The target is an HTH cro/C1-type domain-containing protein.

Target sequence: MTNNLKVLRAIKNISQEELAKQISVSRQTINAMEKGKYVPSTVLALKLARYFEKPVEEIFSLETED

Starting antibody Fv, with VH and VL each numbered sequentially: VH: QVQLVQSGAEVKKPGSSVKVSCKASGGNSSLHIIHWVRQAPGQGLEWMGEIDADDGTTDYNQRFKGRVTITADESTSTAYMELSSLRSEDTAVYYCARSNSDSPTNKLEIWGQGTLVTVSS VL: DIVMTQTPLSLSVTPGQPASISCRSSQSLLDIEGFTDLHWYLQKPGQSPQLLIYEGSKRFSGVPDRFSGSGSGTDFTLKISRVEAEDVGVYYCMQGLGFPPTFGQGTKLEIK

Predicted starting complex, target first:
Amino acid sequence: MTNNLKVLRAIKNISQEELAKQISVSRQTINAMEKGKYVPSTVLALKLARYFEKPVEEIFSLETED
Amino acid sequence: QVQLVQSGAEVKKPGSSVKVSCKASGGNSSLHIIHWVRQAPGQGLEWMGEIDADDGTTDYNQRFKGRVTITADESTSTAYMELSSLRSEDTAVYYCARSNSDSPTNKLEIWGQGTLVTVSS
Amino acid sequence: DIVMTQTPLSLSVTPGQPASISCRSSQSLLDIEGFTDLHWYLQKPGQSPQLLIYEGSKRFSGVPDRFSGSGSGTDFTLKISRVEAEDVGVYYCMQGLGFPPTFGQGTKLEIK
Repeated sequence: MTNNLKVLRAIKNISQEELAKQISVSRQTINAMEKGKYVPSTVLALKLARYFEKPVEEIFSLETED
Repeated sequence: QVQLVQSGAEVKKPGSSVKVSCKASGGNSSLHIIHWVRQAPGQGLEWMGEIDADDGTTDYNQRFKGRVTITADESTSTAYMELSSLRSEDTAVYYCARSNSDSPTNKLEIWGQGTLVTVSS
Repeated sequence: DIVMTQTPLSLSVTPGQPASISCRSSQSLLDIEGFTDLHWYLQKPGQSPQLLIYEGSKRFSGVPDRFSGSGSGTDFTLKISRVEAEDVGVYYCMQGLGFPPTFGQGTKLEIK
């Protein structure tokens, strides 16, 4: 699974820590997701979609091996 | 076994700066996330800041208000912490610690041996 | 900042007897992914801290099973079922959910 969280966060001009606070996860979780090292739960993915005002499929994309 | 090996003790005058190194060696020597934690004599632990060595992203405790700079060099597996405008209350043992960059929590799995920095007038 | 409060601050234990240390946070440490960002460290005399328990209850590699962690939300406990001489030192809880990460004040464990 890939994502564009780093780009969306940069458009809002917020840090990983600011996003983490808004979503109620650690900054470490945001960092791991942005680097493709952590796959979020459905709840976290939907909360990110709501926060960025984008459909979830515009934030996260499946890869061939998924 | 991976180890974090820190530079030696330092004695500094107020108003100067100190730069402490933290080298990962043995086993998996990737830095991942390097945190800096200090401990004043007889006191508890205080988190100072961190760096993701992959892209150089840093986060700092606001208590240090721009006096702390953390850098990393993955080619040498070494992180650095520089503390400027030293005061006597900065006398402490300074630790580096590593957390895994793919972990969702901030557990500090590996700690350096600590570096005593003494600031005396 | 999330305030971490440990009790007791000092503990004197007869060898072979159990010990219990409490850690309370000013906010819940359970994130929306279900991870508890609470960790326990031991600093033995003259040494750097070492990780004992992570994510509230998970023993780190190499940690004896006489150490256990429990709790949820804001209230956490570290237990040592039978204290040994090598367990002497200062125990710290740490939270990593809120920024900045913060530690409790420490609990000094001594042998009677």

Nothing here has been measured in the laboratory: all structures and effects on binding are a model's predictions.

## Candidate 1: VL Phe99Lys

VL Phe99Lys, in CDR-L3, is predicted to be harmful. The phenylalanine lies against target Glu17, and lysine keeps that contact while adding a salt bridge. Elsewhere, VH Asn106 gains a hydrogen bond to target Gln28, but VH Asp55, Asn100 and Ser101 lose polar links to target Lys6, Gln28 and Lys37, respectively. The new charge pair apparently does not make up for the ring and these lost links, so the starting design remains the parent sequence.

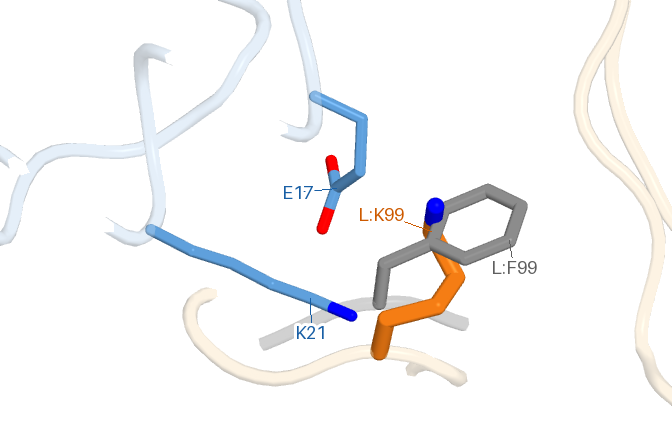
VL Phe99Lys, with the old side chain in gray, the new one in orange, and target Glu17 and Lys21 in blue. Here and below, any dashes link polar atoms that lie close in one sampled model; a bond that most other predictions lack is treated as absent in the text.

## Candidate 2: VL Glu33Asn

With VL Glu33Asn, in CDR-L1, the Fv is expected to be a much weaker binder. The glutamate hydrogen-bonds to target Tyr38 and Ser41, including the Ser41 backbone, and rests against both residues and Leu44. Asparagine is shorter and uncharged, so it may be unable to sustain this network. The candidate cannot be placed reliably on the target, however, and its contacts are unknown.

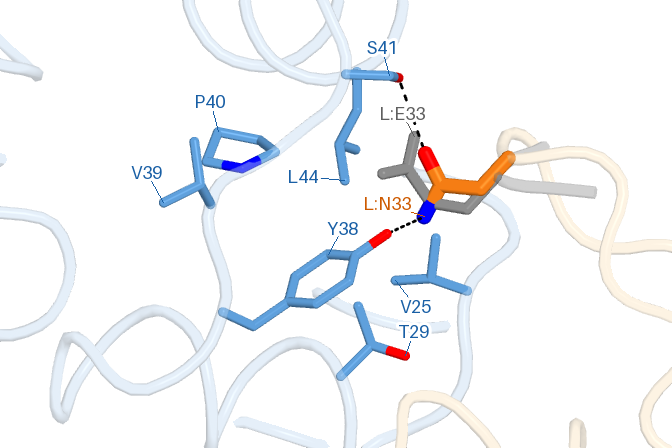
VL Glu33Asn among target residues including Tyr38, Ser41 and Leu44.

## Candidate 3: VL Glu33Asp

The substitution VL Glu33Asp is predicted to be harmful. Aspartate keeps the charge and still hydrogen-bonds to target Tyr38 and Ser41, but it loses the packing against Ser41 and the bond to its backbone. Being one methylene shorter, it probably cannot set its carboxylate as deeply into the site. Added packing elsewhere, such as VL Ile32 against target Val43, does not compensate, and glutamate stays.

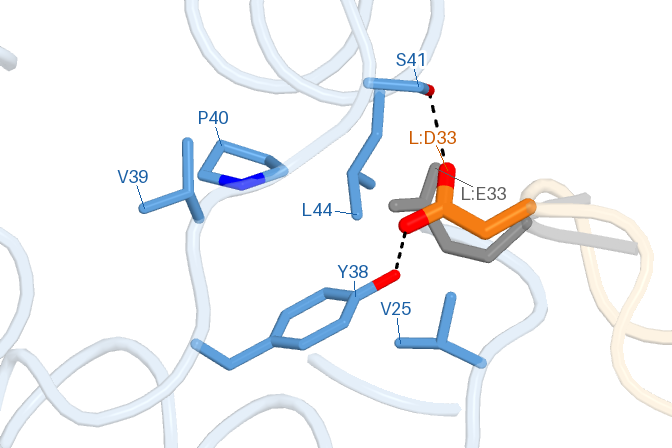
VL Glu33Asp with nearby target residues, among them Tyr38, Pro40, Ser41 and Leu44.

## Candidate 4: VH Ser103Leu

In CDR-H3, VH Ser103Leu is predicted to be harmless, though no improvement. Either residue hydrogen-bonds to target Gln28 through the backbone, which may explain why the side chain matters little in this parent sequence. VH Pro104 and Asn106 gain packing against target Thr29 and Gln28, respectively, while VH Asp55 loses its salt bridge to target Lys6. The substitution is not carried forward.

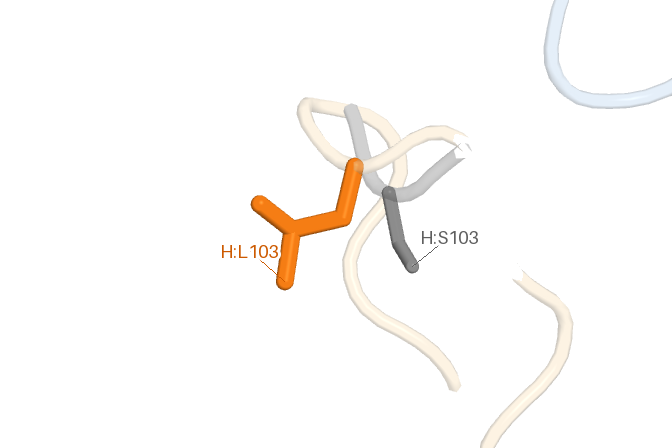
VH Ser103Leu, with no target residue near enough to be drawn.

## Candidate 5: VH Asn106Gln

The candidate carrying VH Asn106Gln is expected to be neither a stronger nor a weaker binder. This CDR-H3 asparagine only grazes target Ser26 and Gln28. Glutamine carries the same amide on a longer arm and settles against Gln28, but the salt bridge from VH Asp55 to target Lys6 disappears. These changes may offset each other or simply count for little, and the parent sequence is unchanged.

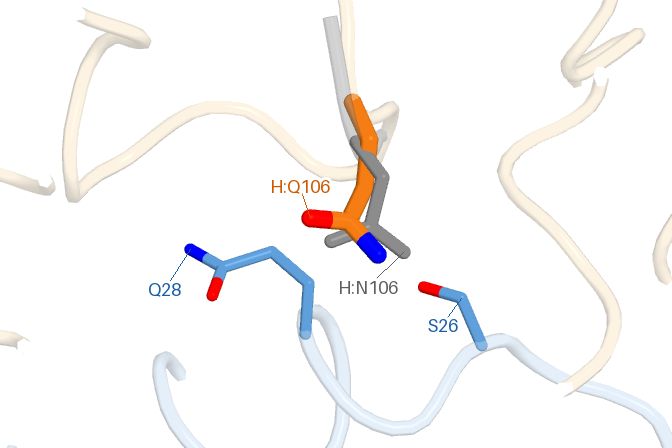
VH Asn106Gln beside target Ser26 and Gln28.

## Candidate 6: VL Glu33Leu

VL Glu33Leu is predicted to be very harmful. No dependable model of this complex emerges, so any explanation rests on the old contacts. Leucine could in principle pack against target Tyr38 and Leu44, but its side chain cannot form the glutamate's hydrogen bonds. Taken with the asparagine and aspartate results, this suggests that the site needs a carboxylate above all, preferably with the reach of glutamate.

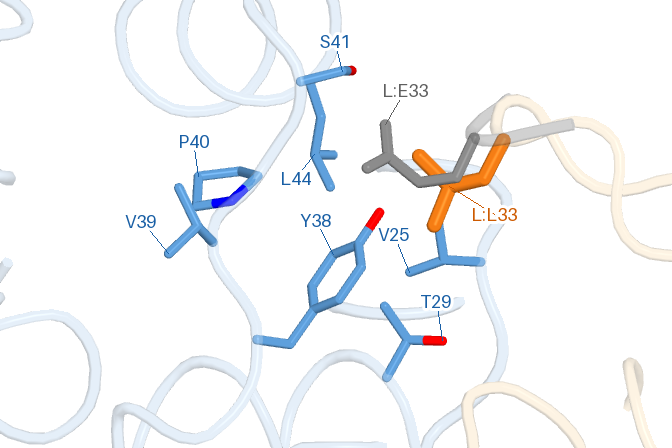
VL Glu33Leu and the surrounding target residues, including Val25, Tyr38, Ser41 and Leu44.

## Candidate 7: VL Ile32Leu

With VL Ile32Leu, in CDR-L1, the Fv is expected to be a stronger binder. Isoleucine touches target Ile23, Ser24, Val25 and Leu44, and its backbone hydrogen-bonds to that of Ser24. Leucine preserves this arrangement except that it trades Val25 for Lys47. Moving the branch point one carbon outward probably fits the same hydrophobic bulk better against the target helix bearing Leu44 and Lys47. This candidate becomes the parent sequence.

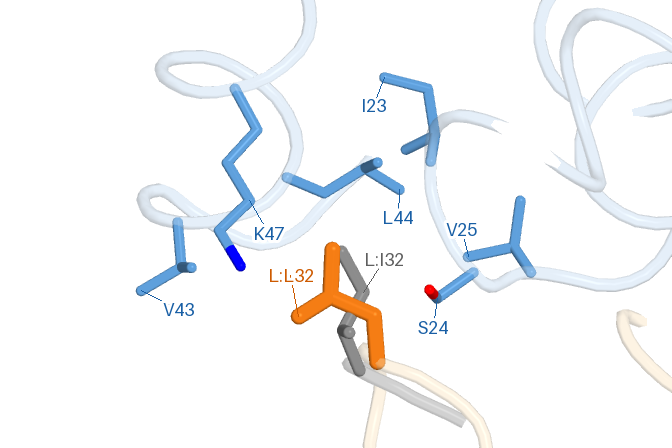
VL Ile32Leu with target Ile23, Ser24, Val25, Val43, Leu44 and Lys47.

## Candidate 8: VL Asp37His

The CDR-L1 substitution VL Asp37His is predicted to be very helpful. The contacts do not explain so large an effect: both residues make only glancing contact with target Ser26, and elsewhere VH Pro104 loses a backbone hydrogen bond to target Thr29. Removing a charge that is costly to shield from water, or better supporting the neighboring loops, could contribute, but both ideas are conjecture. VL His37 joins VL Leu32 in the parent sequence.

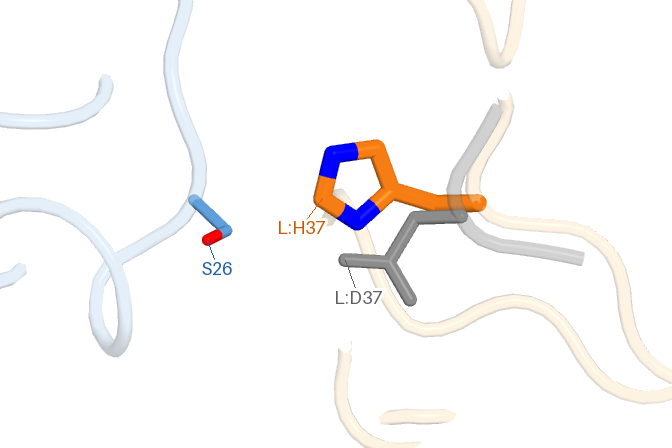
VL Asp37His next to target Ser26.

## Candidate 9: VH Asn106Thr

A weaker binder is expected from VH Asn106Thr. Threonine, like asparagine in this parent sequence, scarcely reaches target Gln28. VH Asn100 and Pro104 even gain backbone hydrogen bonds to target Gln28 and Thr29, respectively, so the contacts leave the decline unexplained. Since glutamine is tolerated in the starting design, the loop may prefer an amide to a β-branched side chain here. Asparagine is retained.

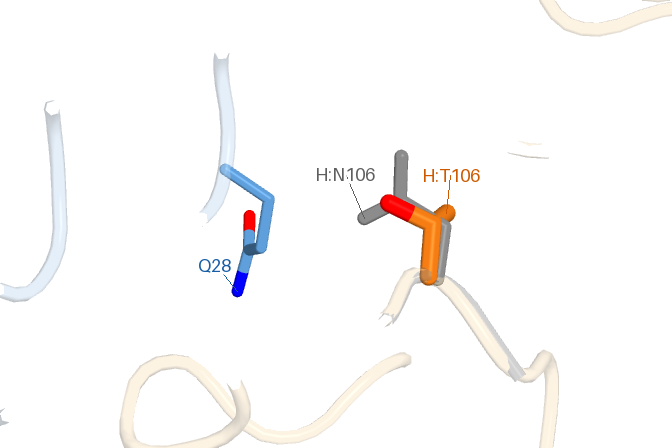
VH Asn106Thr near target Gln28.

## Candidate 10: VH Ser103Leu

Applied to the parent sequence that now carries VL Ile32Leu/Asp37His, VH Ser103Leu is predicted to be harmful. Its backbone bond to target Gln28 survives, but VH Ser101 loses its hydrogen bonds to target Gln28 and Lys37, and VH Asp59 no longer packs against target Arg27. These losses seem to outweigh gains such as a salt bridge from VH Asp54 to target Lys35. Serine stays, and the comparison with candidate 4 shows that a neutral result need not transfer between backgrounds.

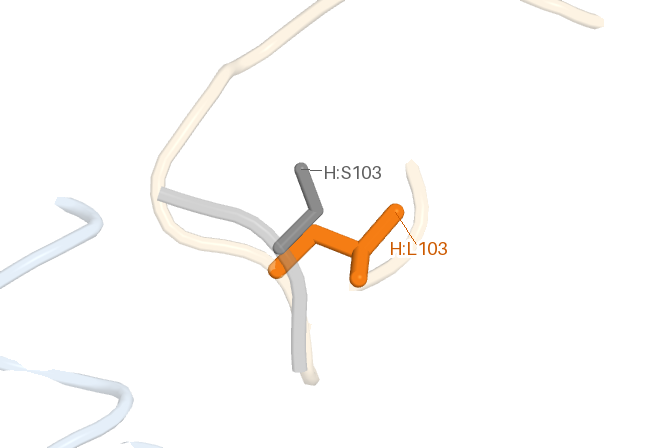
VH Ser103Leu shown alone, as no target residue lies close by.

## Candidate 11: VH Pro104Tyr

VH Pro104Tyr, in CDR-H3, is expected to give a far weaker binder. Proline nestles against target Thr29 and Tyr38 and makes a backbone hydrogen bond to Ser26. Tyrosine keeps that bond and the Tyr38 contact but touches Ala32 in place of Thr29. Although VH Asp54 and Asp55 gain contact with target Lys35, VH Ser101 loses its bonds to target Gln28 and Lys37. The bulky ring, together with the loss of proline's backbone constraint, probably unsettles the loop, and the substitution is dropped.

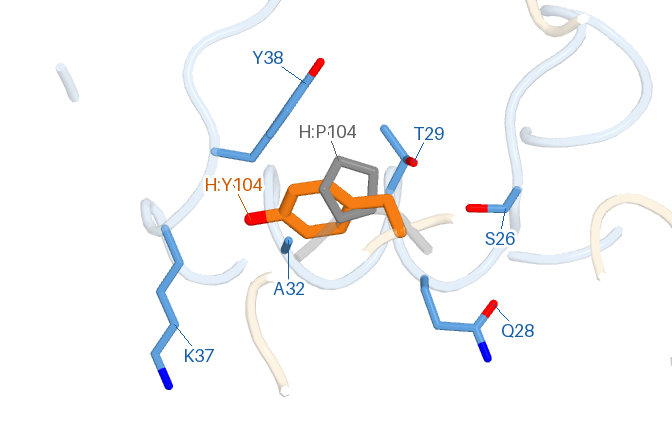
VH Pro104Tyr among target Ser26, Gln28, Thr29, Ala32, Lys37 and Tyr38.

## Candidate 12: VL Leu32Lys

The prediction for VL Leu32Lys is that it is harmful. In the current parent sequence, leucine lies against target Ser24, Val43, Leu44 and Lys47. Lysine holds on to Ser24, including the backbone hydrogen bond, but gives up the packing along the helix and brings its positive charge close to Lys47. Lost hydrophobic contact and charge repulsion are the likely costs, and leucine is kept.

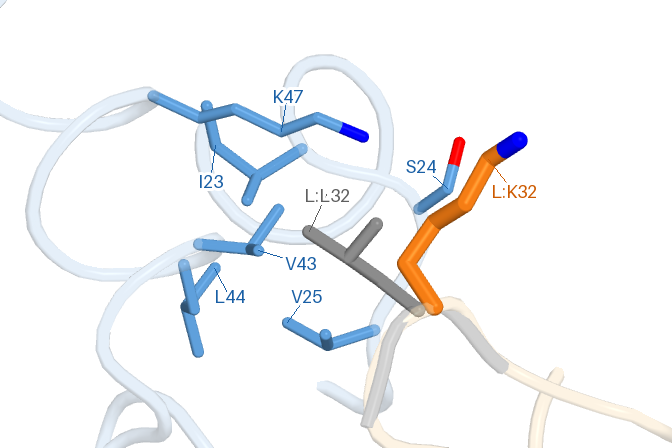
VL Leu32Lys facing target residues that include Ser24, Val43, Leu44 and Lys47.

## Candidate 13: VH Asp55Glu

In CDR-H2, VH Asp55Glu is expected to make the Fv a weaker binder. Aspartate forms a salt bridge with target Lys35, whereas the longer glutamate pairs with target Lys6 and merely rests against Lys35. VH Asp54 picks up a bridge to Lys35, but VH Ser101 loses its hydrogen bonds to target Gln28 and Lys37. The placement of the charge appears to matter as well as its sign, so the parent sequence stands.

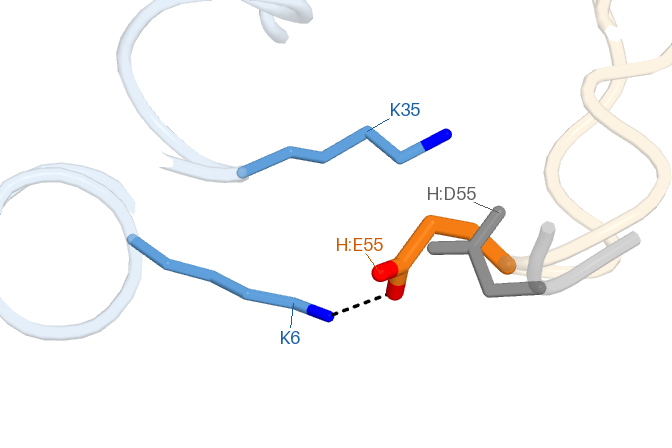
VH Asp55Glu with target Lys6 and Lys35.

## Candidate 14: VL His37Thr

VL His37Thr is predicted to be harmful. Histidine brushes target Ser26, while the smaller threonine makes no lasting contact with the target. If removing the original aspartate's charge were the whole benefit of histidine, neutral threonine should serve about as well. The size or shape of the imidazole ring therefore seems to contribute, although the target contacts do not show how. Histidine remains.

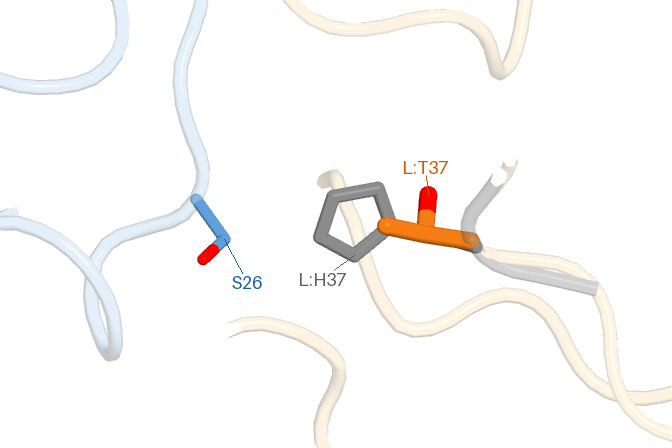
VL His37Thr beside target Ser26.

## Candidate 15: VH Pro104Leu

The candidate with VH Pro104Leu is expected to be a weaker binder. Leucine reproduces proline's contacts with target Ser26, Thr29 and Tyr38, but its neighbors change. Target Gln28 loses backbone hydrogen bonds from VH Ser101 and Ser103, bonding instead to VH Glu50 and Asn106, and VL Phe35 comes away from target Tyr38. Proline, which is kept, probably helps by shaping the loop, and leucine seems to disturb that shape less than tyrosine does.

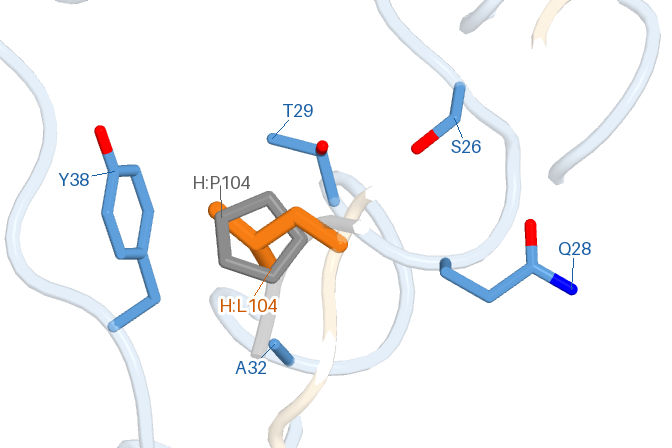
VH Pro104Leu with target Ser26, Gln28, Thr29, Ala32 and Tyr38.

## Candidate 16: VH Asp55Pro

The substitution VH Asp55Pro is predicted to be harmful. Proline has no charge to pair with target Lys35 and finds no other stable partner. Backbone hydrogen bonds appear elsewhere, including from VH Asp54 to Lys35, but VH Ser101 again loses its bonds, and VH Asp59 its packing against target Arg27. Both glutamate and proline forfeit this position's salt bridge to Lys35, which suggests that the pairing is worth preserving. Aspartate is retained.

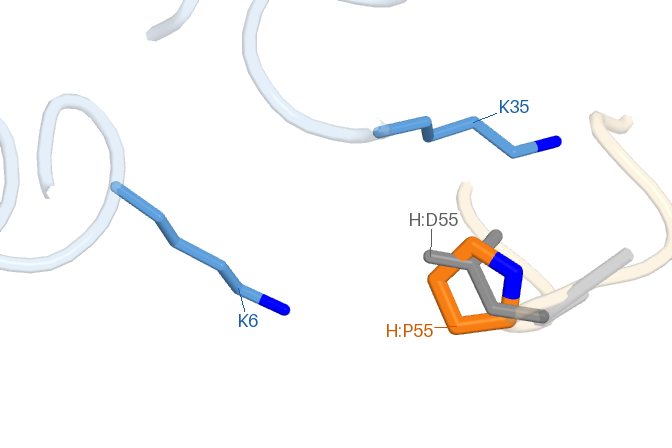
VH Asp55Pro near target Lys6 and Lys35.

## The resulting design

The best design overall is candidate 8, which carries VL Ile32Leu/Asp37His. It is expected to be a much stronger binder than the starting Fv, and its interface is predicted with confidence.

Final sequence: VH: QVQLVQSGAEVKKPGSSVKVSCKASGGNSSLHIIHWVRQAPGQGLEWMGEIDADDGTTDYNQRFKGRVTITADESTSTAYMELSSLRSEDTAVYYCARSNSDSPTNKLEIWGQGTLVTVSS VL: DIVMTQTPLSLSVTPGQPASISCRSSQSLLDLEGFTHLHWYLQKPGQSPQLLIYEGSKRFSGVPDRFSGSGSGTDFTLKISRVEAEDVGVYYCMQGLGFPPTFGQGTKLEIK

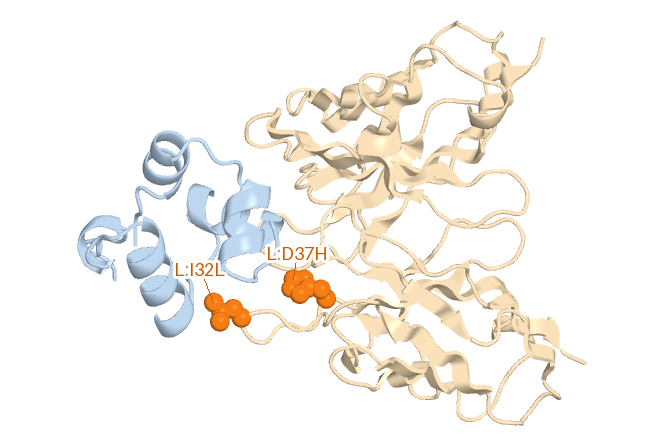
The whole final complex, with the target in pale blue, the binder in pale orange, and the side chains from VL Ile32Leu/Asp37His as orange spheres.

## What the target asks of a binder

In VL, the predictions favor leucine at position 32, against the target helix at Val43, Leu44 and Lys47, and glutamate at 33, long enough to hydrogen-bond with target Tyr38, Ser41 and the Ser41 backbone. They prefer histidine at VL 37 despite its marginal contact, and phenylalanine over lysine at VL 99, beside target Glu17.

In VH, they favor aspartate at 55, paired with target Lys35, and proline at 104, against target Thr29 and Tyr38, in a loop whose Ser101 and Ser103 make backbone bonds to target Gln28. The modelled interface also draws on VH Glu50 and Asp59 at target Arg27, VH Asp52 at target Asn31 and Lys35, and packing by VL Phe35 and Leu97, although no candidate tests these positions.

The predictions argue most strongly against removing the carboxylate at VL 33, leaving aspartate at VL 37 or placing tyrosine at VH 104. They also disfavor lysine at VL 32, threonine at VL 37 or VH 106, leucine at VH 104 or, in the final background, at VH 103, and even exchanging one acidic residue for the other at VL 33 or VH 55.